Reshaping a minibinder for a Streptomyces protein-disulfide isomerase

A tyrosine on one of the target's helices offers a broad aromatic face to a binder, in a site that also holds acidic side chains, leucines, an isoleucine and lysine-bearing loop segments. The target is a protein-disulfide isomerase from Streptomyces, possibly just one domain of it, and the binder is a 64-residue miniprotein.

Target sequence: MSDSTPAAPVVLDLWCDLECPDCHRALDDVRALRARYGDRVEIRLRHFPLEKHKHAYAAAQAAEEAIEQGRGWPYVEALLARTDDLSGTGEPVLLDVARELGLDVEELDTALIDGRHLLIVDADHAEGKAIGVTGTPTYVIGEERLDGGKSQDGLRERIEEIIDGTQAARGR

Starting binder: RLSAEERRRLRRLLDEFEQRLEGIKSAALRFELIRRFQRYLNAGLIESVEEFFEEVKDLIEAAQ

Predicted complex (target, then binder):
């Protein structure tokens, strides 16, 4: 019996709050994992705005608009480098980052006002709660939920073990 | 696409809402009100911040 069709990529969900300082470090892991595994891993950004972060809900919507404009990762990375500014200044930071990246700032501001992305953010948040996400960053891969908000020592290595183990099992 | 006038009006409503939200100390309640306000505003179900807070007064009372 043949072993199957070509294996689908291993999916890694990164549950992220864009006002959370700890989520900035997670992007280094995303880049490293993409470099190591290429198409064998699919890394998805999942929104989990924390209740304590006043601007995280708007930031998630801004990121969805940046994704629609084709600049999602640059936007998320730039915004996460400025979480203190976002917490202190608020929504103007979302527009400043868009401007610095050459996005259509008027369209992004409109997206924050008309709520065109709010259902995507709400659906992510509800799913995160249902699967037990309680903080950010949180990685979900296979059946494992890995909390990246405390110590991040060995976290990338654990993710790599899971990817490697999953691919070996599929390859037998 | 919103006109410039409509955008300014909605931005003003959001700013007023945020000011009214400062009196609410529960983070969980503030988060829920933010989501409801944007949903109601997006759907055309309210025209003022005062109307919104009247609509949710029972929710606020129950959370205390």
């Amino acid at each position: 019996m043949s072993d199957s069709t070509p294996a689908a990529p291993v999916v890694l969900d990164l549950w992220c709050d864009l006002e959370c300082p700890d989520c900035h470090r997670a992007l280094d892991d995303v880049r490293a994992l993409r470099a190591r595994y290429g198409d064998r891993v699919e890394i998805r950004l999942r929104h989990f705005p924390l209740e304590k972060h006043k601007h995280a809900y708007a930031a998630a919507q801004a990121a969805e608009e940046a994704i629609e404009q084709g600049r999602g990762w640059p936007y998320v990375e730039a915004l996460l480098a400025r979480t203190d500014d976002l917490s202190g200044t608020g929504e103007p930071v979302l527009l400043d980052v868009a401007r610095e990246l050459g996005l259509d700032v008027e369209e992004l501001d409109t997206a924050l006002i008309d709520g065109r992305h709010l259902l995507i953010v709400d659906a992510d948040h509800a799913e995160g709660k249902a699967i037990g996400v309680t903080g950010t960053p949180t990685y979900v891969i296979g059946e494992e939920r890995l909390d990246g908000g405390k110590s991040q020592d060995g976290l990338r290595e654990r993710i790599e073990e899971i990817i490697d183990g999953t691919q070996a099992a599929r390859g037998r | 696409r919103l006109s410039a006038e409509e955008r300014r009006r909605l931005r003003r409503l959001l700013d007023e809402f945020e000011q009214r939200l400062e009196g609410i100390k529960s983070a969980a309640l503030r988060f829920e009100l933010i989501r409801r306000f944007q949903r109601y505003l997006n759907a055309g179900l309210i025209e003022s911040v005062e109307e919104f807070f009247e609509e949710v007064k029972d929710l606020i009372e129950a959370a205390q």

All structures and outcomes here are computed, with a model's rating of the interface standing in for measurement.

That tyrosine is Tyr57. At the start, the binder's helix 2 rests against it through Ile34 and Arg35, while helix 1 covers the target's Ile113 and pairs arginines with nearby acids. Each mutant is made from, and compared with, the best design so far, called the template.

1. Problem: What does R35N, in the binder's helix 2, do? Solution: The mutant is inferior by the score. Arg35 lies against the target's Tyr57 and hydrogen bonds to its His125; with Asn35, the binder can no longer be placed reliably. Asparagine is polar too, but probably too short to cover the ring and reach a partner beyond it. The template stays.

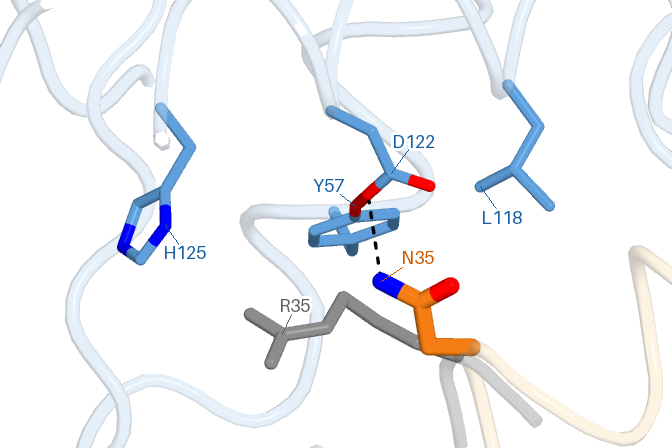
R35N near the target's Tyr57, Asp122 and His125, with the old side chain gray, the new one orange and target residues blue. Throughout, dashed lines are the polar contacts of just the one model drawn; the description keeps to bonds found in a majority of the models.

2. Problem: How does the charge reversal R7E in helix 1 fare? Solution: It underperforms badly in silico and is dropped. Arg7 forms a salt bridge with the target's Glu106 and packs against Ile113, whereas the mutant has no dependable pose. A carboxylate facing the target's Glu106 and Asp109 likely turns attraction into repulsion.

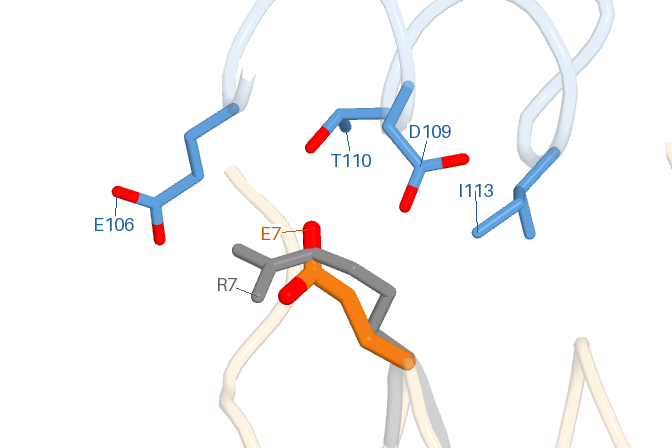
R7E laid onto the earlier design's pose, near the target's Glu106, Asp109, Thr110 and Ile113.

3. Problem: What about a leucine in each helix, R7L + F31L? Solution: The pair is expected to hurt greatly and is not kept. Leucine cannot make Arg7's salt bridge, and it is smaller than Phe31, whose ring meets the target's Pro49, Glu51 and His125. The model finds no trustworthy placement, and either replacement could be responsible.

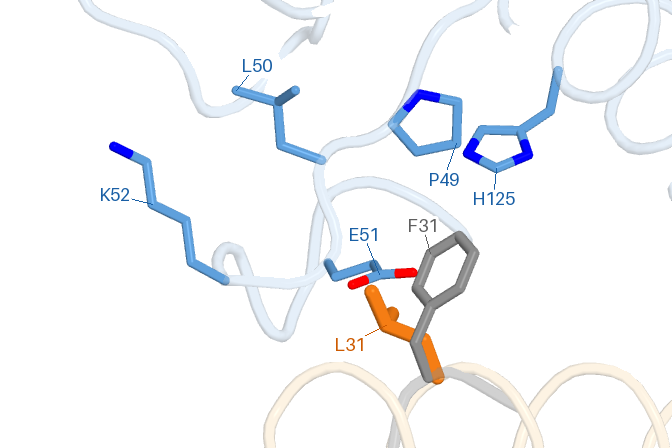
F31L laid onto the earlier design's pose, near the target's Pro49, Glu51 and His125.

4. Problem: What follows from E18N + N42H, in helices 1 and 2? Solution: This mutant outperforms the template in silico and replaces it. Glu18 sits near the target's like-charged Glu91, while Asn18 has no lasting contact. Asn42 only grazes the target's Asp114, but His42 hydrogen bonds to its backbone and packs against Leu118. The binder's Gln38 also gains contact with Tyr57. Relieved repulsion and a better fit are both plausible contributors.

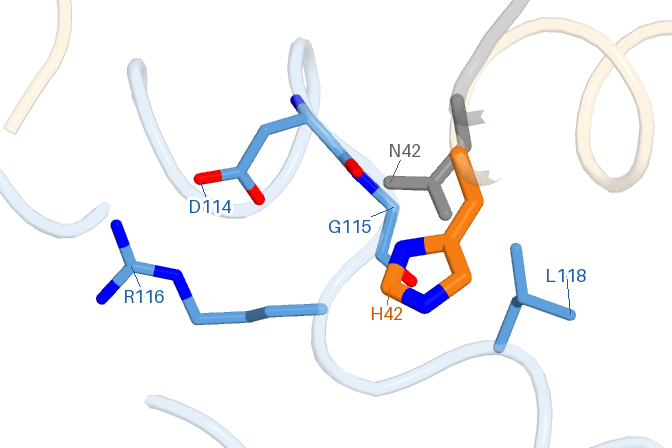
N42H beside the target's Asp114, Gly115 and Leu118.

5. Problem: Does R30K, exchanging one positive side chain for another in helix 2, matter? Solution: It is expected to hurt, so Arg30 remains. The arginine merely brushes the target's Lys54, yet with lysine the pose becomes uncertain. So light a contact does not explain the result.

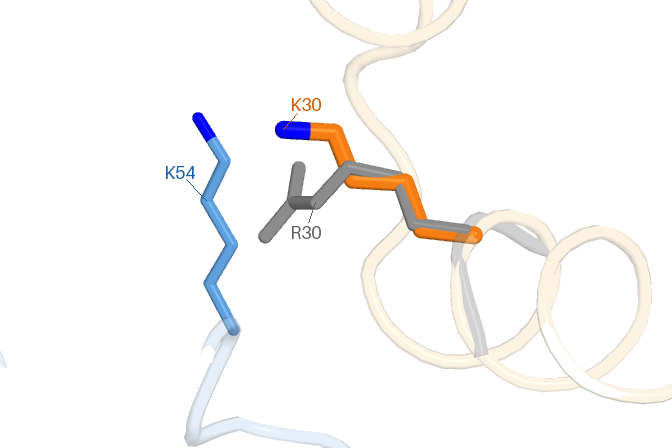
R30K beside the target's Lys54.

6. Problem: How does R7H in helix 1 compare? Solution: The score is essentially unchanged, and the template stands. In this template, Arg7 makes a salt bridge with the target's Asp109 and a hydrogen bond to Thr110. His7 hydrogen bonds to both and packs against Thr110 and Ile113, while the binder's Arg1 gains a salt bridge to the target's Asp104. Hydrogen bonding combined with packing apparently can substitute for the charge.

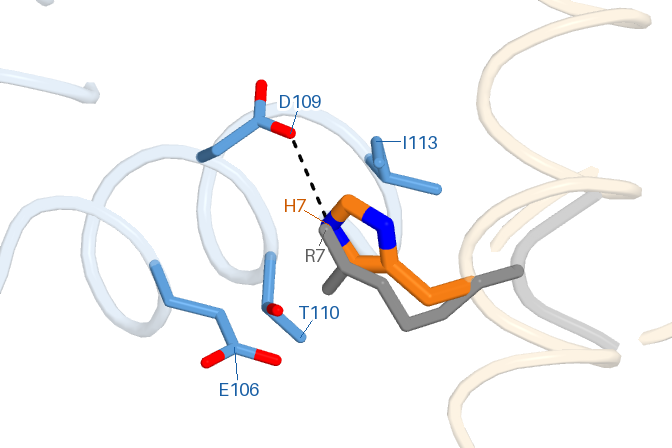
R7H among the target's Glu106, Asp109, Thr110 and Ile113.

7. Problem: What happens when E22D shortens an acid in helix 1? Solution: The mutant is superior by the score and becomes the template. Glu22 forms a salt bridge with the target's Lys54, which Asp22 hardly reaches. The charge is preserved, but the contacts do not account for the gain.

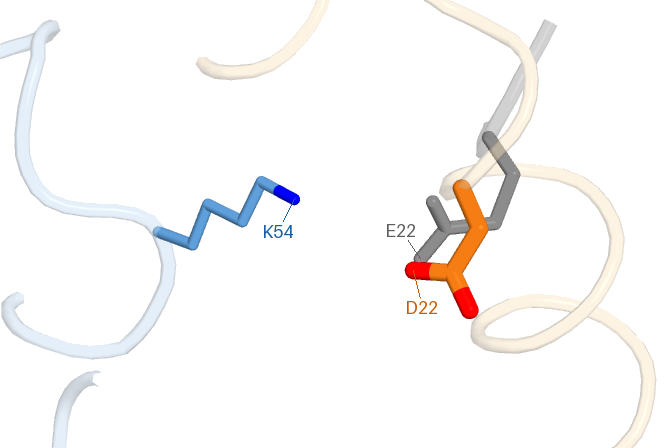
E22D beside the target's Lys54.

8. Problem: What is the effect of R35M + H42N, both in helix 2? Solution: The mutant underperforms in silico and is set aside. Met35 still lies against the target's Tyr57 but lacks the salt bridge Arg35 now makes with Asp122. Asn42 keeps contact with the target's Gly115, losing His42's backbone hydrogen bond and its packing on Leu118, which the binder's Gln38 picks up. Either lost polar link may matter.

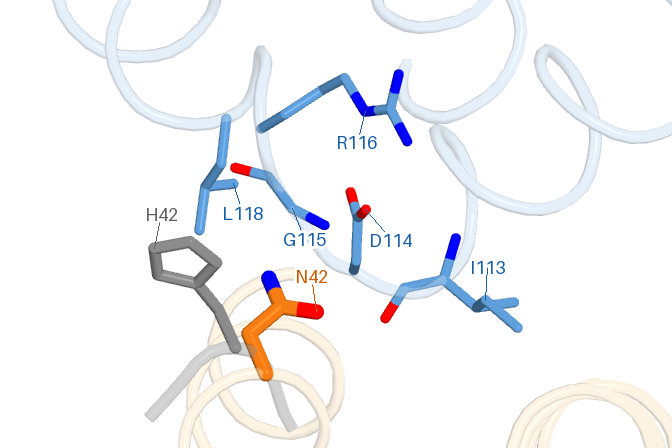
H42N beside the target's Asp114, Gly115 and Leu118.

9. Problem: How do the helix 2 neighbors respond to I34D + R35G? Solution: The result is far inferior by the score, and both replacements are discarded. Ile34 and Arg35 cover the target's Tyr57, with Arg35 also pairing with Asp122; the mutant has no reliable pose. Aspartate is a poor partner for an aromatic face, and glycine removes the side chain and may loosen the helix.

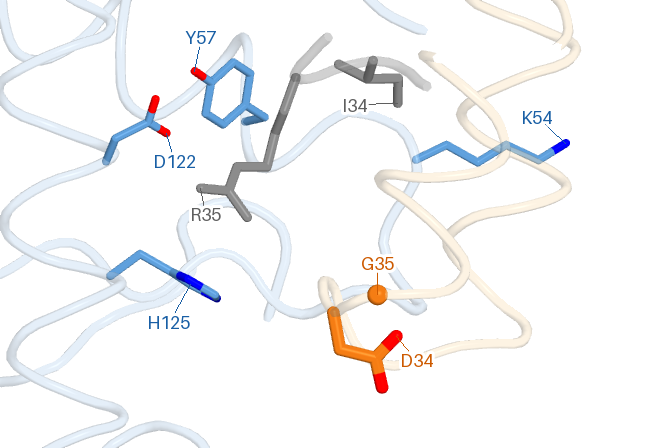
I34D + R35G laid onto the earlier design's pose, near the target's Tyr57, Asp122 and His125.

10. Problem: What do the rings introduced by R30H + H42Y bring to helix 2? Solution: They are expected to hurt considerably and are not adopted. Arg30 now packs against the target's Lys54, which His30 scarcely touches. Tyr42 leans on Asp114 without His42's backbone hydrogen bond or its contacts with Gly115 and Leu118. The binder's Arg7 switches from Asp109 to Glu106, and both Arg7 and Arg11 leave Ile113. Despite some new packing by Phe31 and Arg35, this suggests a less favorable seating of the binder.

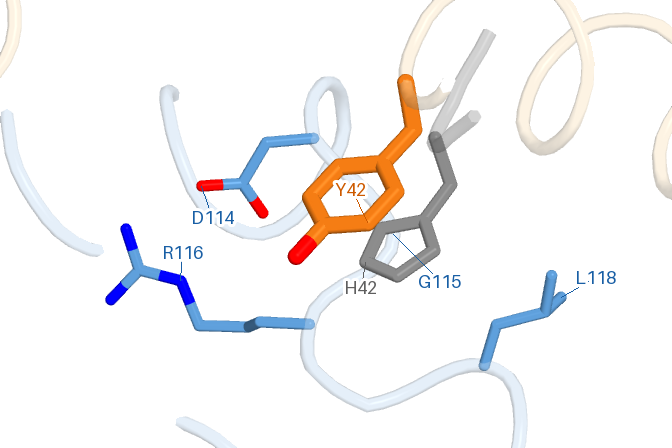
H42Y beside the target's Asp114, Gly115 and Leu118.

11. Problem: What comes of L2Q + R7M, in the opening loop and helix 1? Solution: By the score, the mutant is inferior, and the template holds. Leu2 lightly touches the target's Thr110 and Asp114; Gln2 has no steady partner. Met7 packs against Thr110 and Ile113 but gives up Arg7's salt bridge and hydrogen bond. Packing alone may be insufficient here, though L2Q could share the blame.

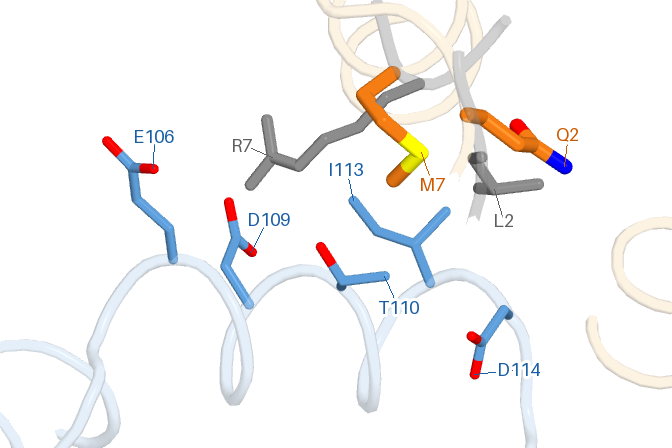
L2Q + R7M near the target's Asp109, Thr110, Ile113 and Asp114.

12. Problem: Where does I34M + Q38Y, in helix 2, leave the design? Solution: It performs about equally in silico and is not carried forward. Both positions touch the target's Tyr57 before and after. Tyr38 trades Gln38's hydrogen bonds to the target's Gln61 and Leu112 backbone for one to Glu91, and the binder's Arg7 gains a salt bridge with Glu106. Gains and losses may simply cancel.

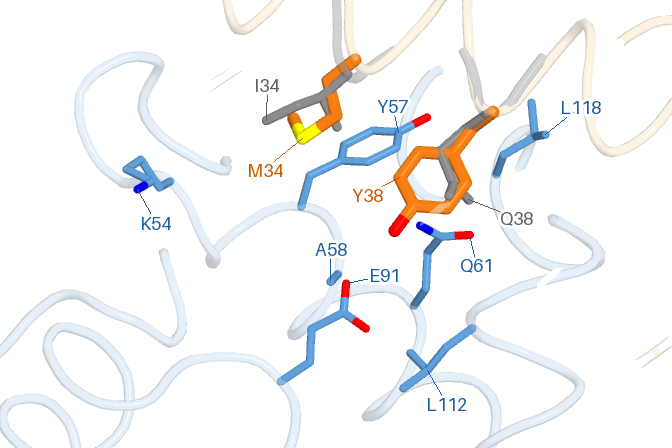
I34M + Q38Y near the target's Tyr57, Gln61, Glu91 and Leu112.

13. Problem: How does R1N + R35H, in the opening loop and helix 2, perform? Solution: It underperforms by a wide margin in silico and is rejected. Asn1 loses Arg1's salt bridge to the target's Glu107. His35 retains Tyr57 but not the salt bridge to Asp122. Elsewhere, the binder's His42 shifts from Leu118 toward Asp114, and Arg7 pairs with Glu106. Removing positive charge opposite an acidic surface is a plausible cause, at either position.

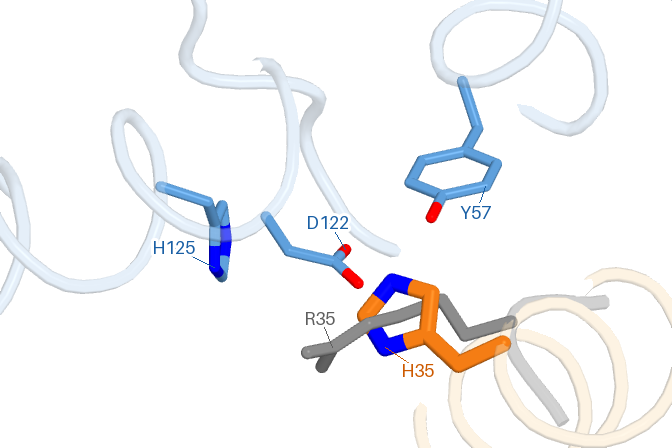
R35H near the target's Tyr57, Asp122 and His125.

14. Problem: What if F17A + R39F removes a ring from helix 1 and adds one to helix 2? Solution: The mutant is far superior by the score and takes over as the template. Neither Phe17 nor Ala17 holds a steady target contact. Arg39 packs against the target's Leu118 and forms a salt bridge with Asp122, whereas Phe39 only skims Leu118 and Leu119. The binder's Ile34 leaves Tyr57, and Arg30 sits near the like-charged Lys54. These contacts do not explain the gain: a nonpolar ring may suit the leucines, or Ala17 may alter the binder's own packing.

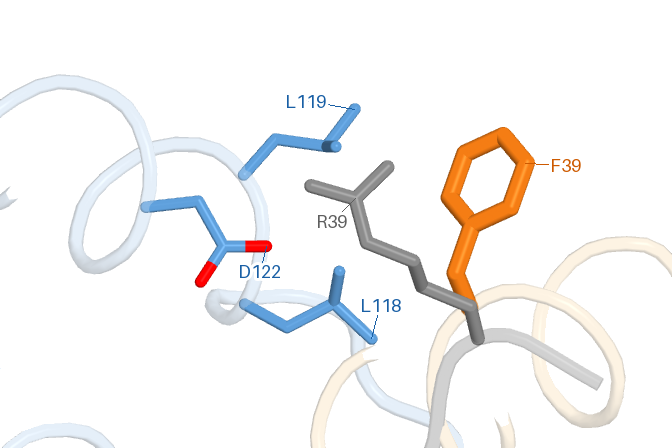
R39F beside the target's Leu118, Leu119 and Asp122.

15. Problem: What results from L10K + R35H, in helices 1 and 2? Solution: A large penalty is expected, so the template is retained. Lys10 packs against the target's Ile113 as Leu10 does, but brings charge to a nonpolar contact. His35 keeps Tyr57 and even adds a hydrogen bond to Asp122. Meanwhile, the binder's Arg7 pairs with Glu106 and loses its Thr110 hydrogen bond, and His42 leaves Gly115. Neither replacement is isolated, though both mutants carrying His35 fare poorly.

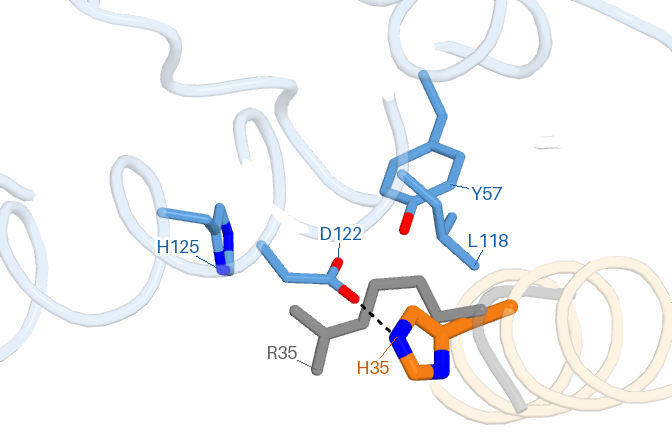
R35H near the target's Tyr57, Leu118, Asp122 and His125.

16. Problem: How does R7N, a small polar replacement in helix 1, fare? Solution: It is greatly inferior by the score, and Arg7 stays. Arginine links to the target's Asp109 and Thr110, while Asn7 makes only glancing contact with Thr110 and Ile113. Given that histidine is tolerated, the position seems to need enough size to pack and hydrogen bond, beyond mere polarity.

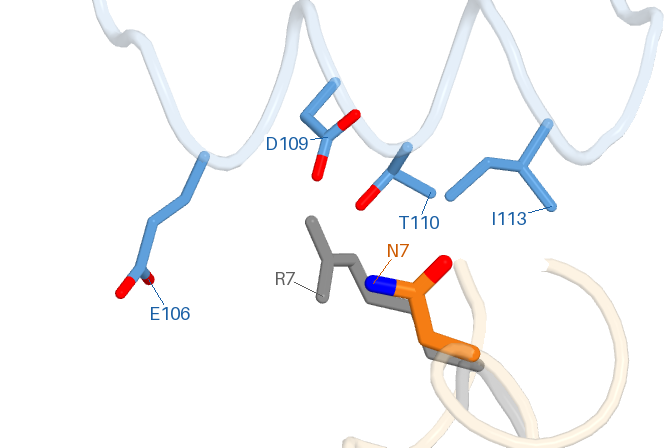
R7N among the target's Glu106, Asp109, Thr110 and Ile113.

17. Problem: What does F39W, a larger ring in helix 2, do? Solution: It is expected to help and is kept. Where Phe39 skims the target's Leu118 and Leu119, Trp39 packs against both and hydrogen bonds to Asp122. The indole likely suits this spot by combining a wide nonpolar face with an NH donor. The binder's Leu14 takes over from Leu10 on Ile113, Arg35 gains packing on Asp122, and His42 leaves Leu118.

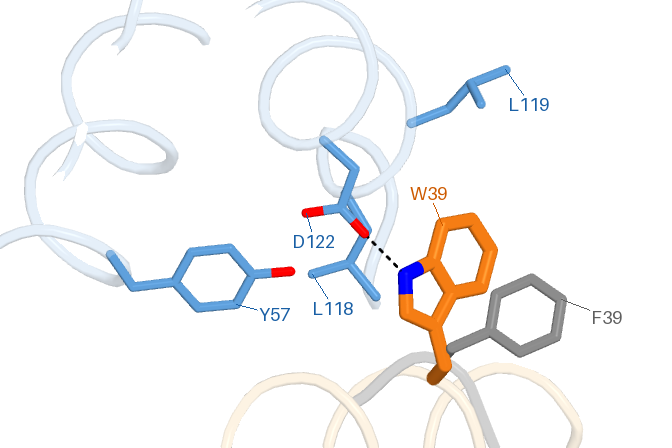
F39W beside the target's Leu118, Leu119 and Asp122.

This last mutant is the best overall. It carries F17A + E18N + E22D + R39W + N42H, far outperforms the starting binder in silico, and has a confidently predicted interface, in which Asp22 does form a salt bridge with the target's Lys54.

Final binder: RLSAEERRRLRRLLDEANQRLDGIKSAALRFELIRRFQWYLHAGLIESVEEFFEEVKDLIEAAQ

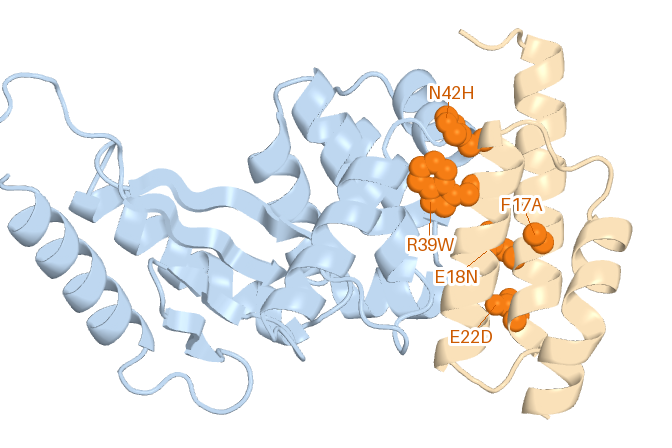
The whole final complex, with the target pale blue, the binder pale orange and side chains that differ from the start as orange spheres.

What does this target want? On the binder's helix 1, the predictions favor arginines at 7 and 11 facing the target's Glu91, Glu106 and Asp109, with Leu14 helping to cover Ile113. Histidine is an acceptable alternative at 7, and aspartate is preferred to glutamate at 22.

On helix 2, they favor keeping Phe31 and Arg35 around the target's Tyr57, Arg30 beside Lys54, and a hydrogen-bonding side chain such as glutamine at 38. Position 39 does best with tryptophan, which serves both the target's leucines and Asp122. Histidine at 42, bonded to the Asp114 backbone, is favored along with Asn18, as is Ala17 along with an aromatic 39, although those replacements are only ever introduced in pairs.

The predictions argue against an acid or a short amide at 7, asparagine at 35 and lysine at 30. From combined replacements, they more tentatively discourage a purely nonpolar side chain at 7, other substitutes for Arg35, a charge at 10 or 34, tyrosine at 42, and an acid at 18 beside the target's Glu91.